Antibody mutations at the surface of a bacterial HPr domain

The site on this bacterial HPr domain-containing protein poses a problem of mixed chemistry. Nonpolar methionine and isoleucine side chains lie close to charged groups and exposed backbone, so a binder has to cover greasy surface without stranding polar atoms that need a partner.

Target sequence: MKDNNITVNLPRNTEDHPVAMLVQIASRFQSRIYMSEGSRRVNAKSIMGMMALGLNNGSKLYVSAEGEDEEAAITAISDYLLGEAI

Starting antibody Fv: VH: QVQLVQSGAEVKKPGASVKVSCKASGYTFTDYAINWMRQAPGQGLEWMGWIMTRKAYTTYADKFQGRVTFTLDTSISTAYMELSRLRSDDTAVYYCARLYEDLEIGAEYIDIWGQGTLVTVSS VL: DVVMTQSPLSLPVTLGQPASISCRSSQSLYLTDGISVLHWYLQKPGQSPQLLIYLASNRFSGVPDRFSGSGSGTDFTLKISRVEAEDVGVYYCMQSLGLRFTFGQGTKLEIK

Binder residues are marked HC for heavy chain or LC for light chain, and numbering runs sequentially along each chain. Every structure and binding change here comes from computational prediction, with nothing measured in the lab. Each step tests a mutation against the parent, the best design up to that point.

Problem: HC Lys55, in CDR-H2, only grazes target Met51 and Ala52. Say we put HC K55F into the binder. Gain, loss, or no real change in predicted binding?

Solution: A predicted loss, so the starting design remains the parent. The variant cannot be placed reliably on the target, which leaves no contacts to explain the result.

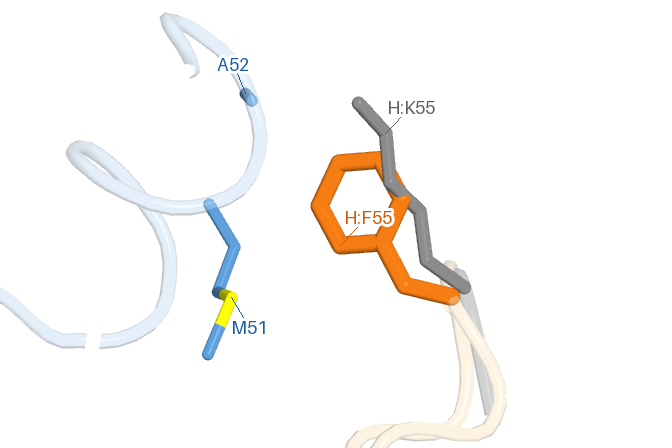
HC K55F is overlaid on the parent's pose near target Met51 and Ala52, with the old side chain gray, the new one orange and target residues blue. In every panel, a dashed line is a polar contact in that particular model; the discussion ignores those that don't recur across predictions.

Problem: HC Met52, also in CDR-H2, rests against target Met48 and Met51. Is the HC M52L variant predicted to bind worse than the parent?

Solution: No, it is predicted to bind better and becomes the parent. HC Leu52 lies against target Ile47 and Met51. A compact, less flexible hydrophobic side chain may fit this helical patch more readily.

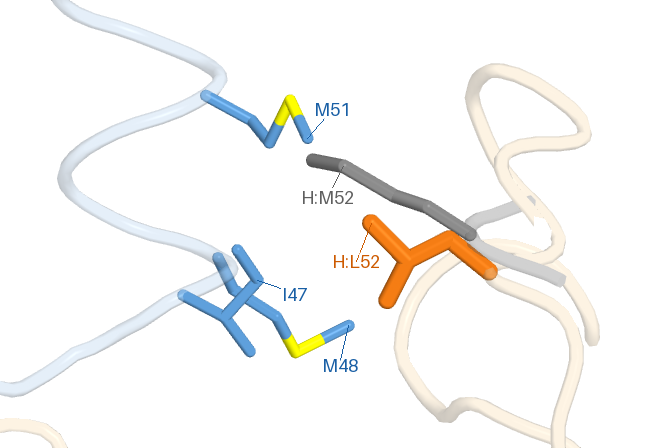
HC M52L is shown with target Ile47, Met48 and Met51.

Problem: LC Leu99, in CDR-L3, covers target Ala20 and Ile47. Could LC L99E weaken the interaction?

Solution: Yes, the predicted weakening is large, and the mutation is dropped. No dependable pose emerges. Pressing a carboxylate against these nonpolar residues probably strips away its water without offering a partner in return.

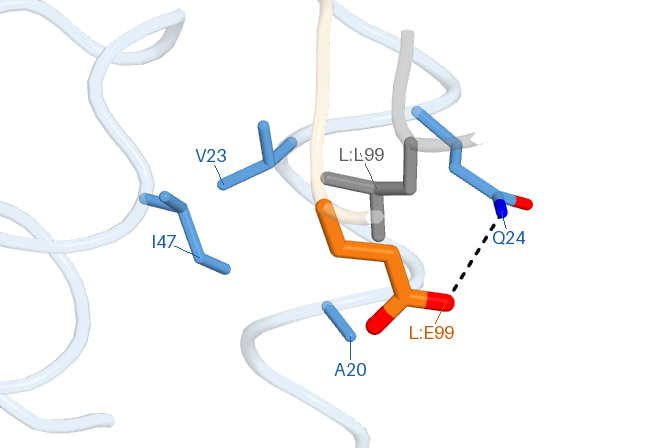
LC L99E is shown with target Ala20, Val23, Gln24 and Ile47.

Problem: HC Leu52 touches target Ile47 and Met51. What is the best estimate: does HC L52F strengthen, weaken or preserve binding?

Solution: It weakens binding, by this prediction, so leucine stays. HC Phe52 keeps target Met51 but trades Ile47 for Met48, while HC Glu108 gains contact with Ile47. The ring may be too bulky to sit where leucine does.

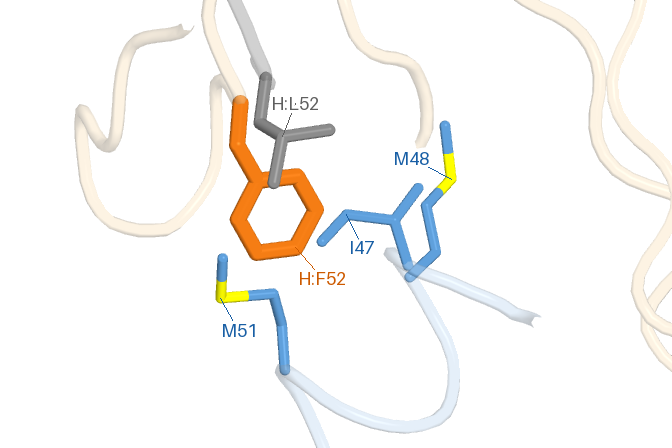
HC L52F is shown with target Ile47, Met48 and Met51.

Problem: In the present parent, HC Lys55 hydrogen-bonds to the backbone of target Met51. Does HC K55F improve binding here, or is it a liability?

Solution: It improves predicted binding, and the parent becomes HC M52L+K55F. The ring settles on target Met51 and Ala52, and HC Leu52 adds contact with target Met48. This mutation fares worse alongside HC Met52, so its benefit depends on the neighbour. Leucine perhaps leaves the ring room to lie against the helix.

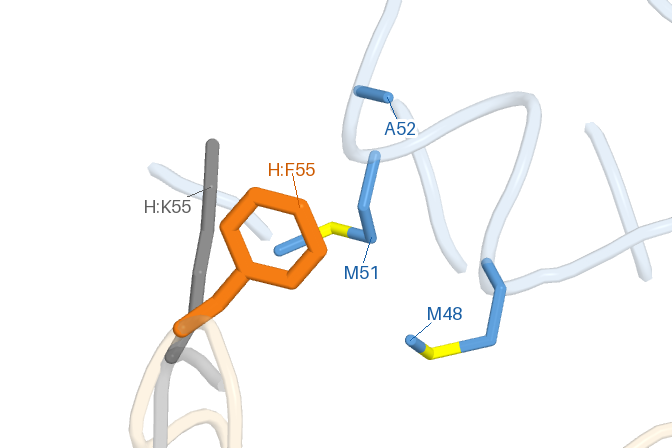
HC K55F is shown with target Met48, Met51 and Ala52.

Problem: LC Tyr30, in CDR-L1, leans on target Gln30. Say we introduce LC Y30M. Gain, loss, or no real change?

Solution: A large predicted loss, and tyrosine stays. The model finds no trustworthy arrangement of the complex. The flat ring may support both the contact and the loop's shape in a way flexible methionine cannot.

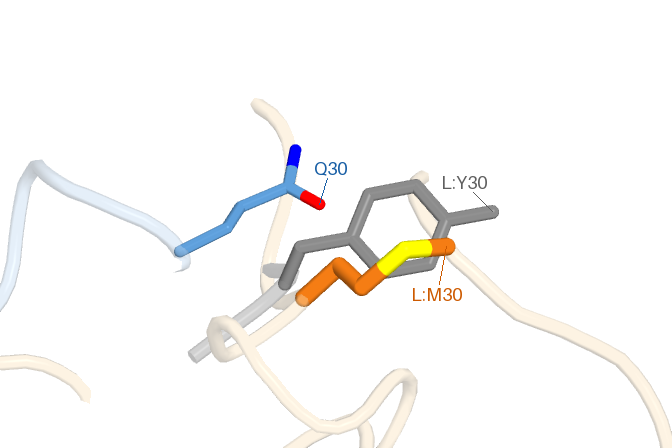
LC Y30M is overlaid on the parent's pose beside target Gln30.

Problem: HC Glu101, in CDR-H3, hydrogen-bonds to target Ser46 and the backbone of Ile47 and Met48, while nestling against Ser46 and Met48. Is the HC E101W variant a worse binder than the parent?

Solution: Yes, it is predicted to be worse and is set aside. The pose shifts, with tryptophan against target Met48, Gly49 and Ala52. HC Trp50 gains contact with target Ile47, and HC Glu108 bonds to target Ser46. Meanwhile HC Phe55 loses target Ala52, HC Glu104 loses its backbone bond to target Asn43, and LC Tyr30 leaves target Gln30. The new packing apparently cannot replace the original glutamate's hydrogen bonds.

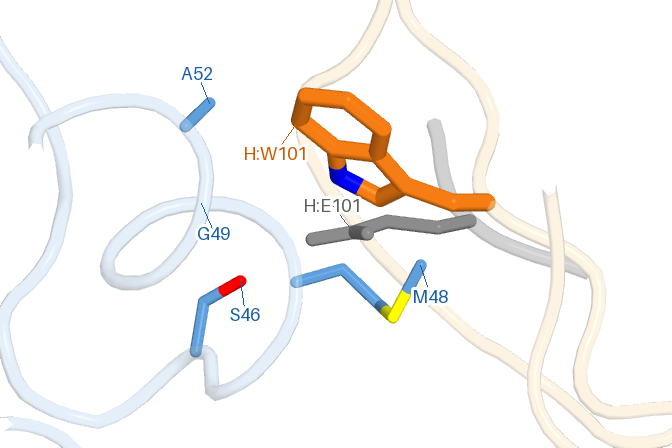
HC E101W is shown near target Ser46, Met48, Gly49 and Ala52, with the parent overlaid on the variant's pose.

Problem: HC Glu101 thus keeps its bonds to target Ser46 and the adjoining backbone. Could the smaller hydrophobic replacement HC E101I weaken the interaction?

Solution: Yes, the prediction is far worse, with no reliable pose, and glutamate stays. Both replacements suggest that the carboxylate matters. Backbone NH groups at the start of a helix lack partners within it, and an acidic side chain can cap them.

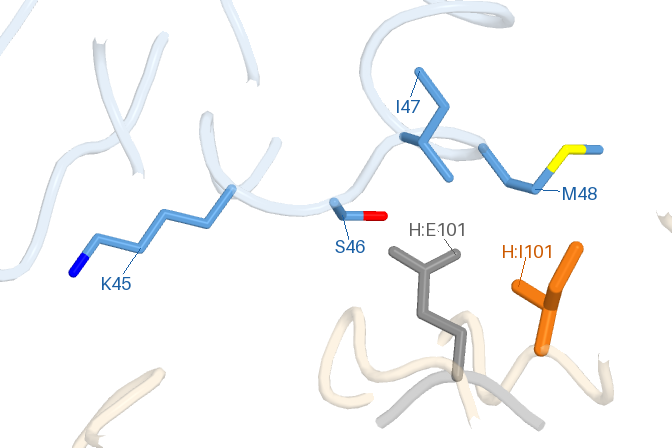
HC E101I is shown with target Lys45, Ser46, Ile47 and Met48.

Problem: LC Thr32, in CDR-L1, hydrogen-bonds to the backbone of target Gln30. Is LC T32S expected to strengthen, weaken or preserve binding?

Solution: It weakens binding, by this estimate, and is not kept. Serine only skims target Gln30, Ser31, Arg32 and Lys45. HC Trp50 gains target Ile47 and HC Glu104 bonds to target Tyr34, but HC Phe55 loses target Ala52 and LC Leu31 loses target Ser27. Serine may be too small to keep this part of the loop seated.

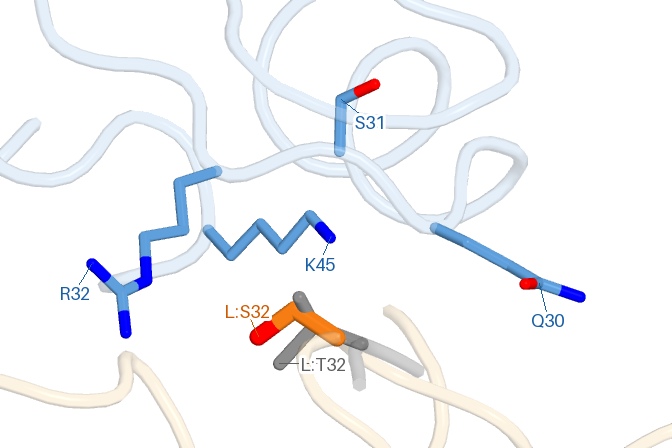
LC T32S is shown with target Gln30, Ser31, Arg32 and Lys45.

Problem: LC Gly98, in CDR-L3, makes only glancing contact with target Ser27. Does LC G98T improve binding, or is it a liability?

Solution: It is a severe predicted liability, so glycine stays. Without a credible pose, the cause is uncertain. The loop may need a backbone conformation that favors glycine, or may lack space for a branched side chain.

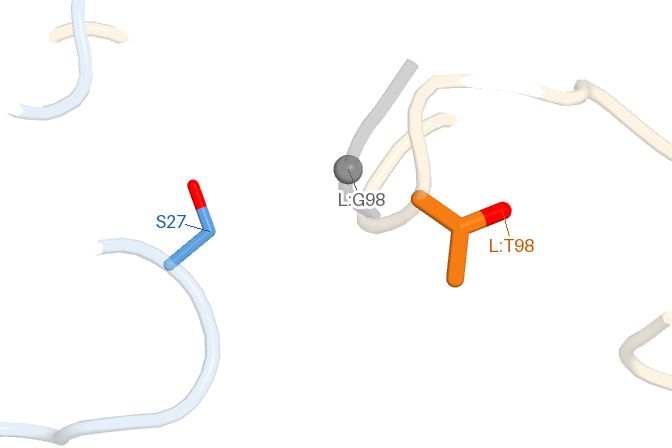
LC G98T is overlaid on the parent's pose beside target Ser27.

Problem: HC Glu108, in CDR-H3, just brushes target Lys45 and Ile47 in this parent. Say we build in HC E108M. Gain, loss, or no real change?

Solution: A predicted gain, making HC M52L+K55F+E108M the parent. Methionine presses against target Ile47, probably a better match for that nonpolar residue than a carboxylate. LC Thr32 exchanges its bond to target Gln30 for one to Lys45 and contact with Arg32, while HC Leu52 loses target Met51.

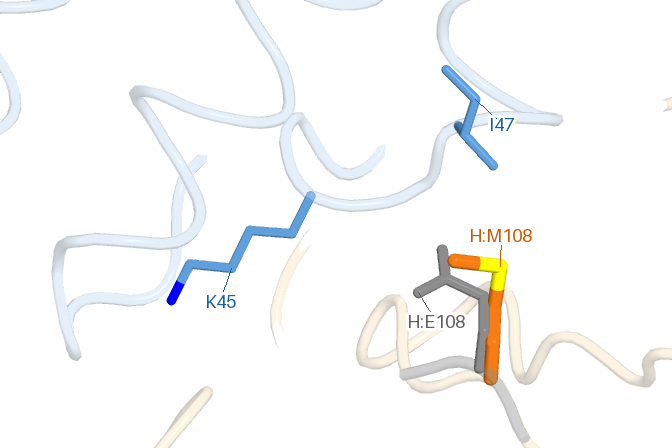
HC E108M is shown with target Lys45 and Ile47.

Problem: LC Thr32 now touches target Arg32 and hydrogen-bonds to target Lys45. Is the LC T32E variant worse at binding than the parent?

Solution: No, it is predicted to be about equivalent, and the parent stands. Glutamate still touches target Arg32 but lacks the bond to Lys45. LC Asp33 loses its salt bridge to target Arg32, LC Leu31 loses target Ser27, and LC Leu99 gains target Val23. Extra negative charge seems to bring no net benefit, even beside basic residues.

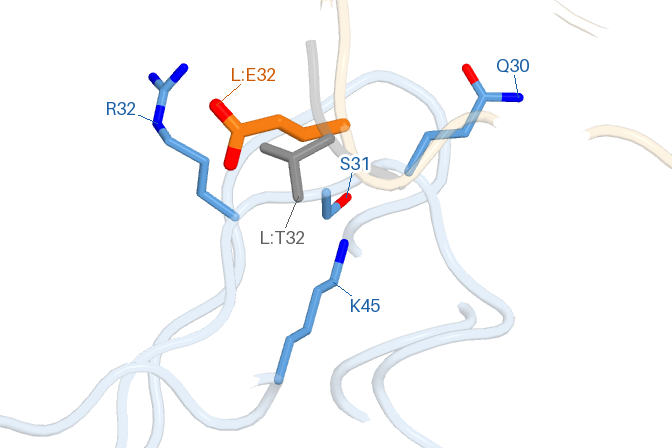
LC T32E is shown with target Gln30, Ser31, Arg32 and Lys45.

Problem: With HC Phe55 and HC Met108 in place, HC Leu52 rests on target Ile47. Could HC L52F weaken the interaction in this setting?

Solution: Yes, weaker binding is predicted, and leucine is retained. The ring again meets target Met48 and Met51 in place of Ile47. Methionine at this position does the same, suggesting that leucine's advantage lies in reaching Ile47.

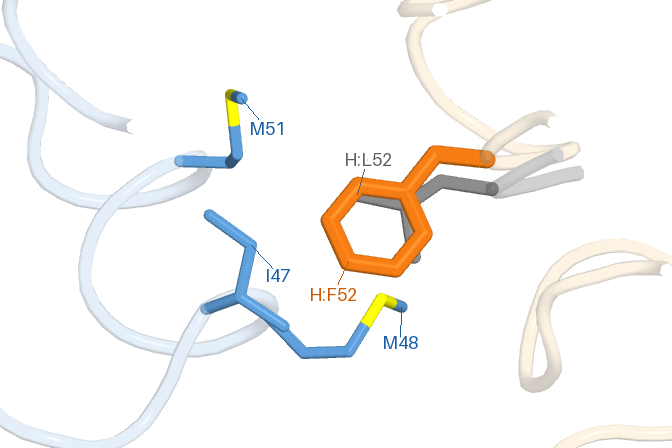
HC L52F is shown with target Ile47, Met48 and Met51.

Problem: LC Leu97, in CDR-L3, hardly reaches target Ser27. At a best estimate, does LC L97Y strengthen, weaken or preserve binding?

Solution: It preserves binding, by this prediction, and the parent is unchanged. Tyrosine adds a hydrogen bond to the backbone of target Ser27, which may merely replace one to water.

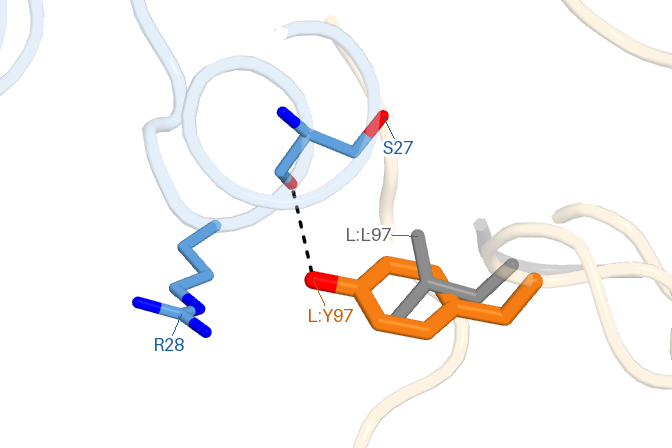
LC L97Y is shown with target Ser27 and Arg28.

Problem: HC Tyr57, in CDR-H2, lies across target His17, Ala20 and Met51. Does HC Y57L improve binding, or is it a liability?

Solution: Neither; it is predicted to be neutral and is not carried forward. Leucine touches target His17, Ile47 and Met51, and LC Leu99 picks up target Val23. Hydrophobic coverage seems sufficient here, with or without a ring.

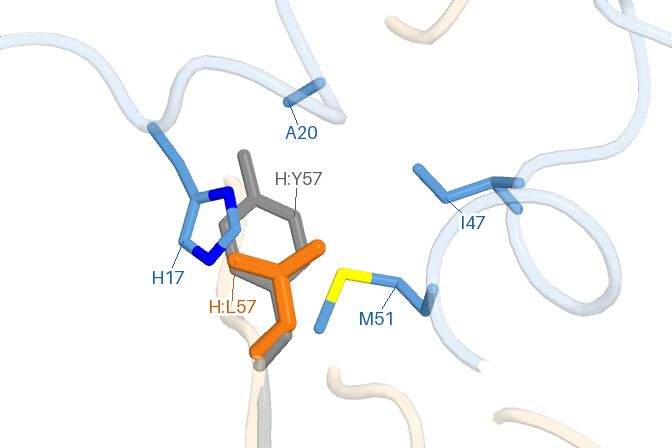
HC Y57L is shown with target His17, Ala20, Ile47 and Met51.

Problem: HC Ile105, in CDR-H3, has only marginal contact with target Asn43 and Lys45. Should we worry that HC I105T might wreck binding?

Solution: No, it seems to leave predicted binding alone, and the parent stays. Threonine is just as peripheral, which may explain the tolerance. HC Leu52 regains target Met51, while HC Met108 loses target Ile47 and LC Thr32 loses target Arg32 and Lys45, so those modelled contacts may be dispensable.

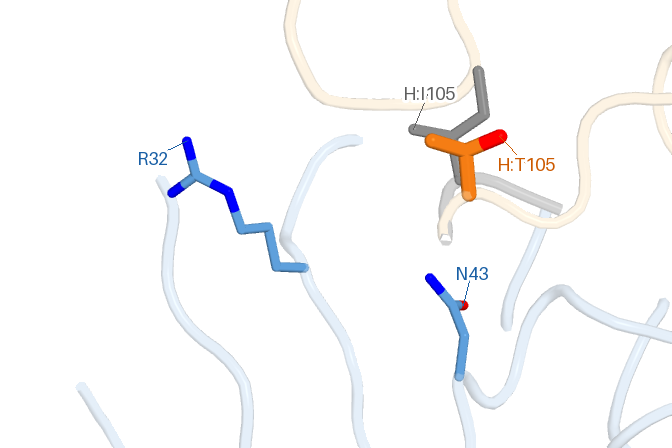
HC I105T is shown with target Arg32 and Asn43.

Problem: LC Leu99 now sits against target Ala20, Gln24 and Ile47. Say we make LC L99F. Gain, loss, or no real change?

Solution: No real change is predicted, so leucine remains. Phenylalanine keeps those contacts and adds target Val23, while LC Leu31 loses target Ser27. Taken with the glutamate result, this suggests that nonpolar character matters more here than exact size.

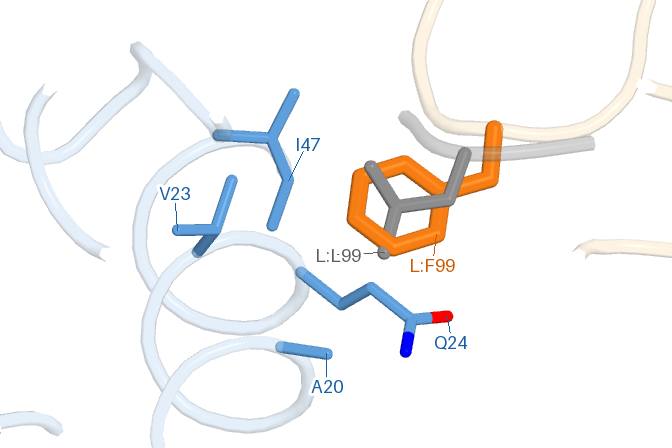
LC L99F is shown with target Ala20, Val23, Gln24 and Ile47.

Problem: LC Leu31, in CDR-L1, contacts target Ser27 and Lys45, and its backbone hydrogen-bonds to that lysine. Is there reason to fear that LC L31Y might spoil binding?

Solution: No, predicted binding is about the same, and the parent is retained. Tyrosine touches both residues and bonds to target Ser27, while LC Asp33 gains a backbone-to-backbone bond with target Gln30. These may offset the missing backbone bond to target Lys45.

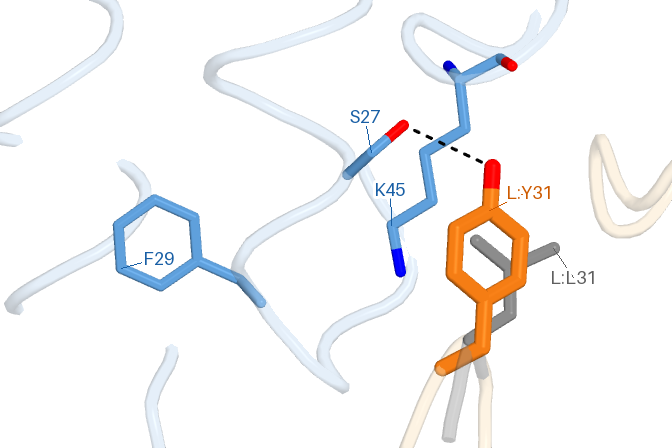
LC L31Y is shown with target Ser27, Phe29 and Lys45.

The best design overall is HC M52L+K55F+E108M, with the light chain unchanged. Its predicted binding is far better than that of the start, and its interface is modelled with confidence.

Final sequence: VH: QVQLVQSGAEVKKPGASVKVSCKASGYTFTDYAINWMRQAPGQGLEWMGWILTRFAYTTYADKFQGRVTFTLDTSISTAYMELSRLRSDDTAVYYCARLYEDLEIGAMYIDIWGQGTLVTVSS VL: DVVMTQSPLSLPVTLGQPASISCRSSQSLYLTDGISVLHWYLQKPGQSPQLLIYLASNRFSGVPDRFSGSGSGTDFTLKISRVEAEDVGVYYCMQSLGLRFTFGQGTKLEIK

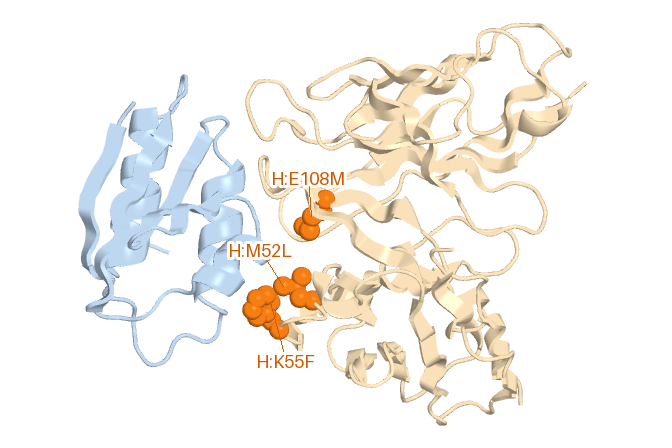
The whole final complex is shown with the target pale blue, the binder pale orange and the side chains that differ from the start as orange spheres.

For this target, the predictions favor nonpolar coverage of the helix bearing Ile47, Met51 and Ala52. That means leucine at HC 52, phenylalanine at HC 55 once that leucine is present, and methionine at HC 108. Nearby, HC 57 accepts tyrosine or leucine, and LC 99 accepts leucine or phenylalanine.

They also favor a polar anchor, HC Glu101, bonded to target Ser46 and the backbone of Ile47 and Met48. On the light chain, they favor keeping LC Tyr30 against target Gln30, LC Gly98 in its loop, and threonine over serine at LC 32, where glutamate is also tolerated.

The changes to avoid, by these predictions, are hydrophobic replacements for HC Glu101, an acid at LC 99, phenylalanine at HC 52, methionine at LC 30 and threonine at LC 98. Extra hydrogen bonds to target Ser27 bring no predicted gain.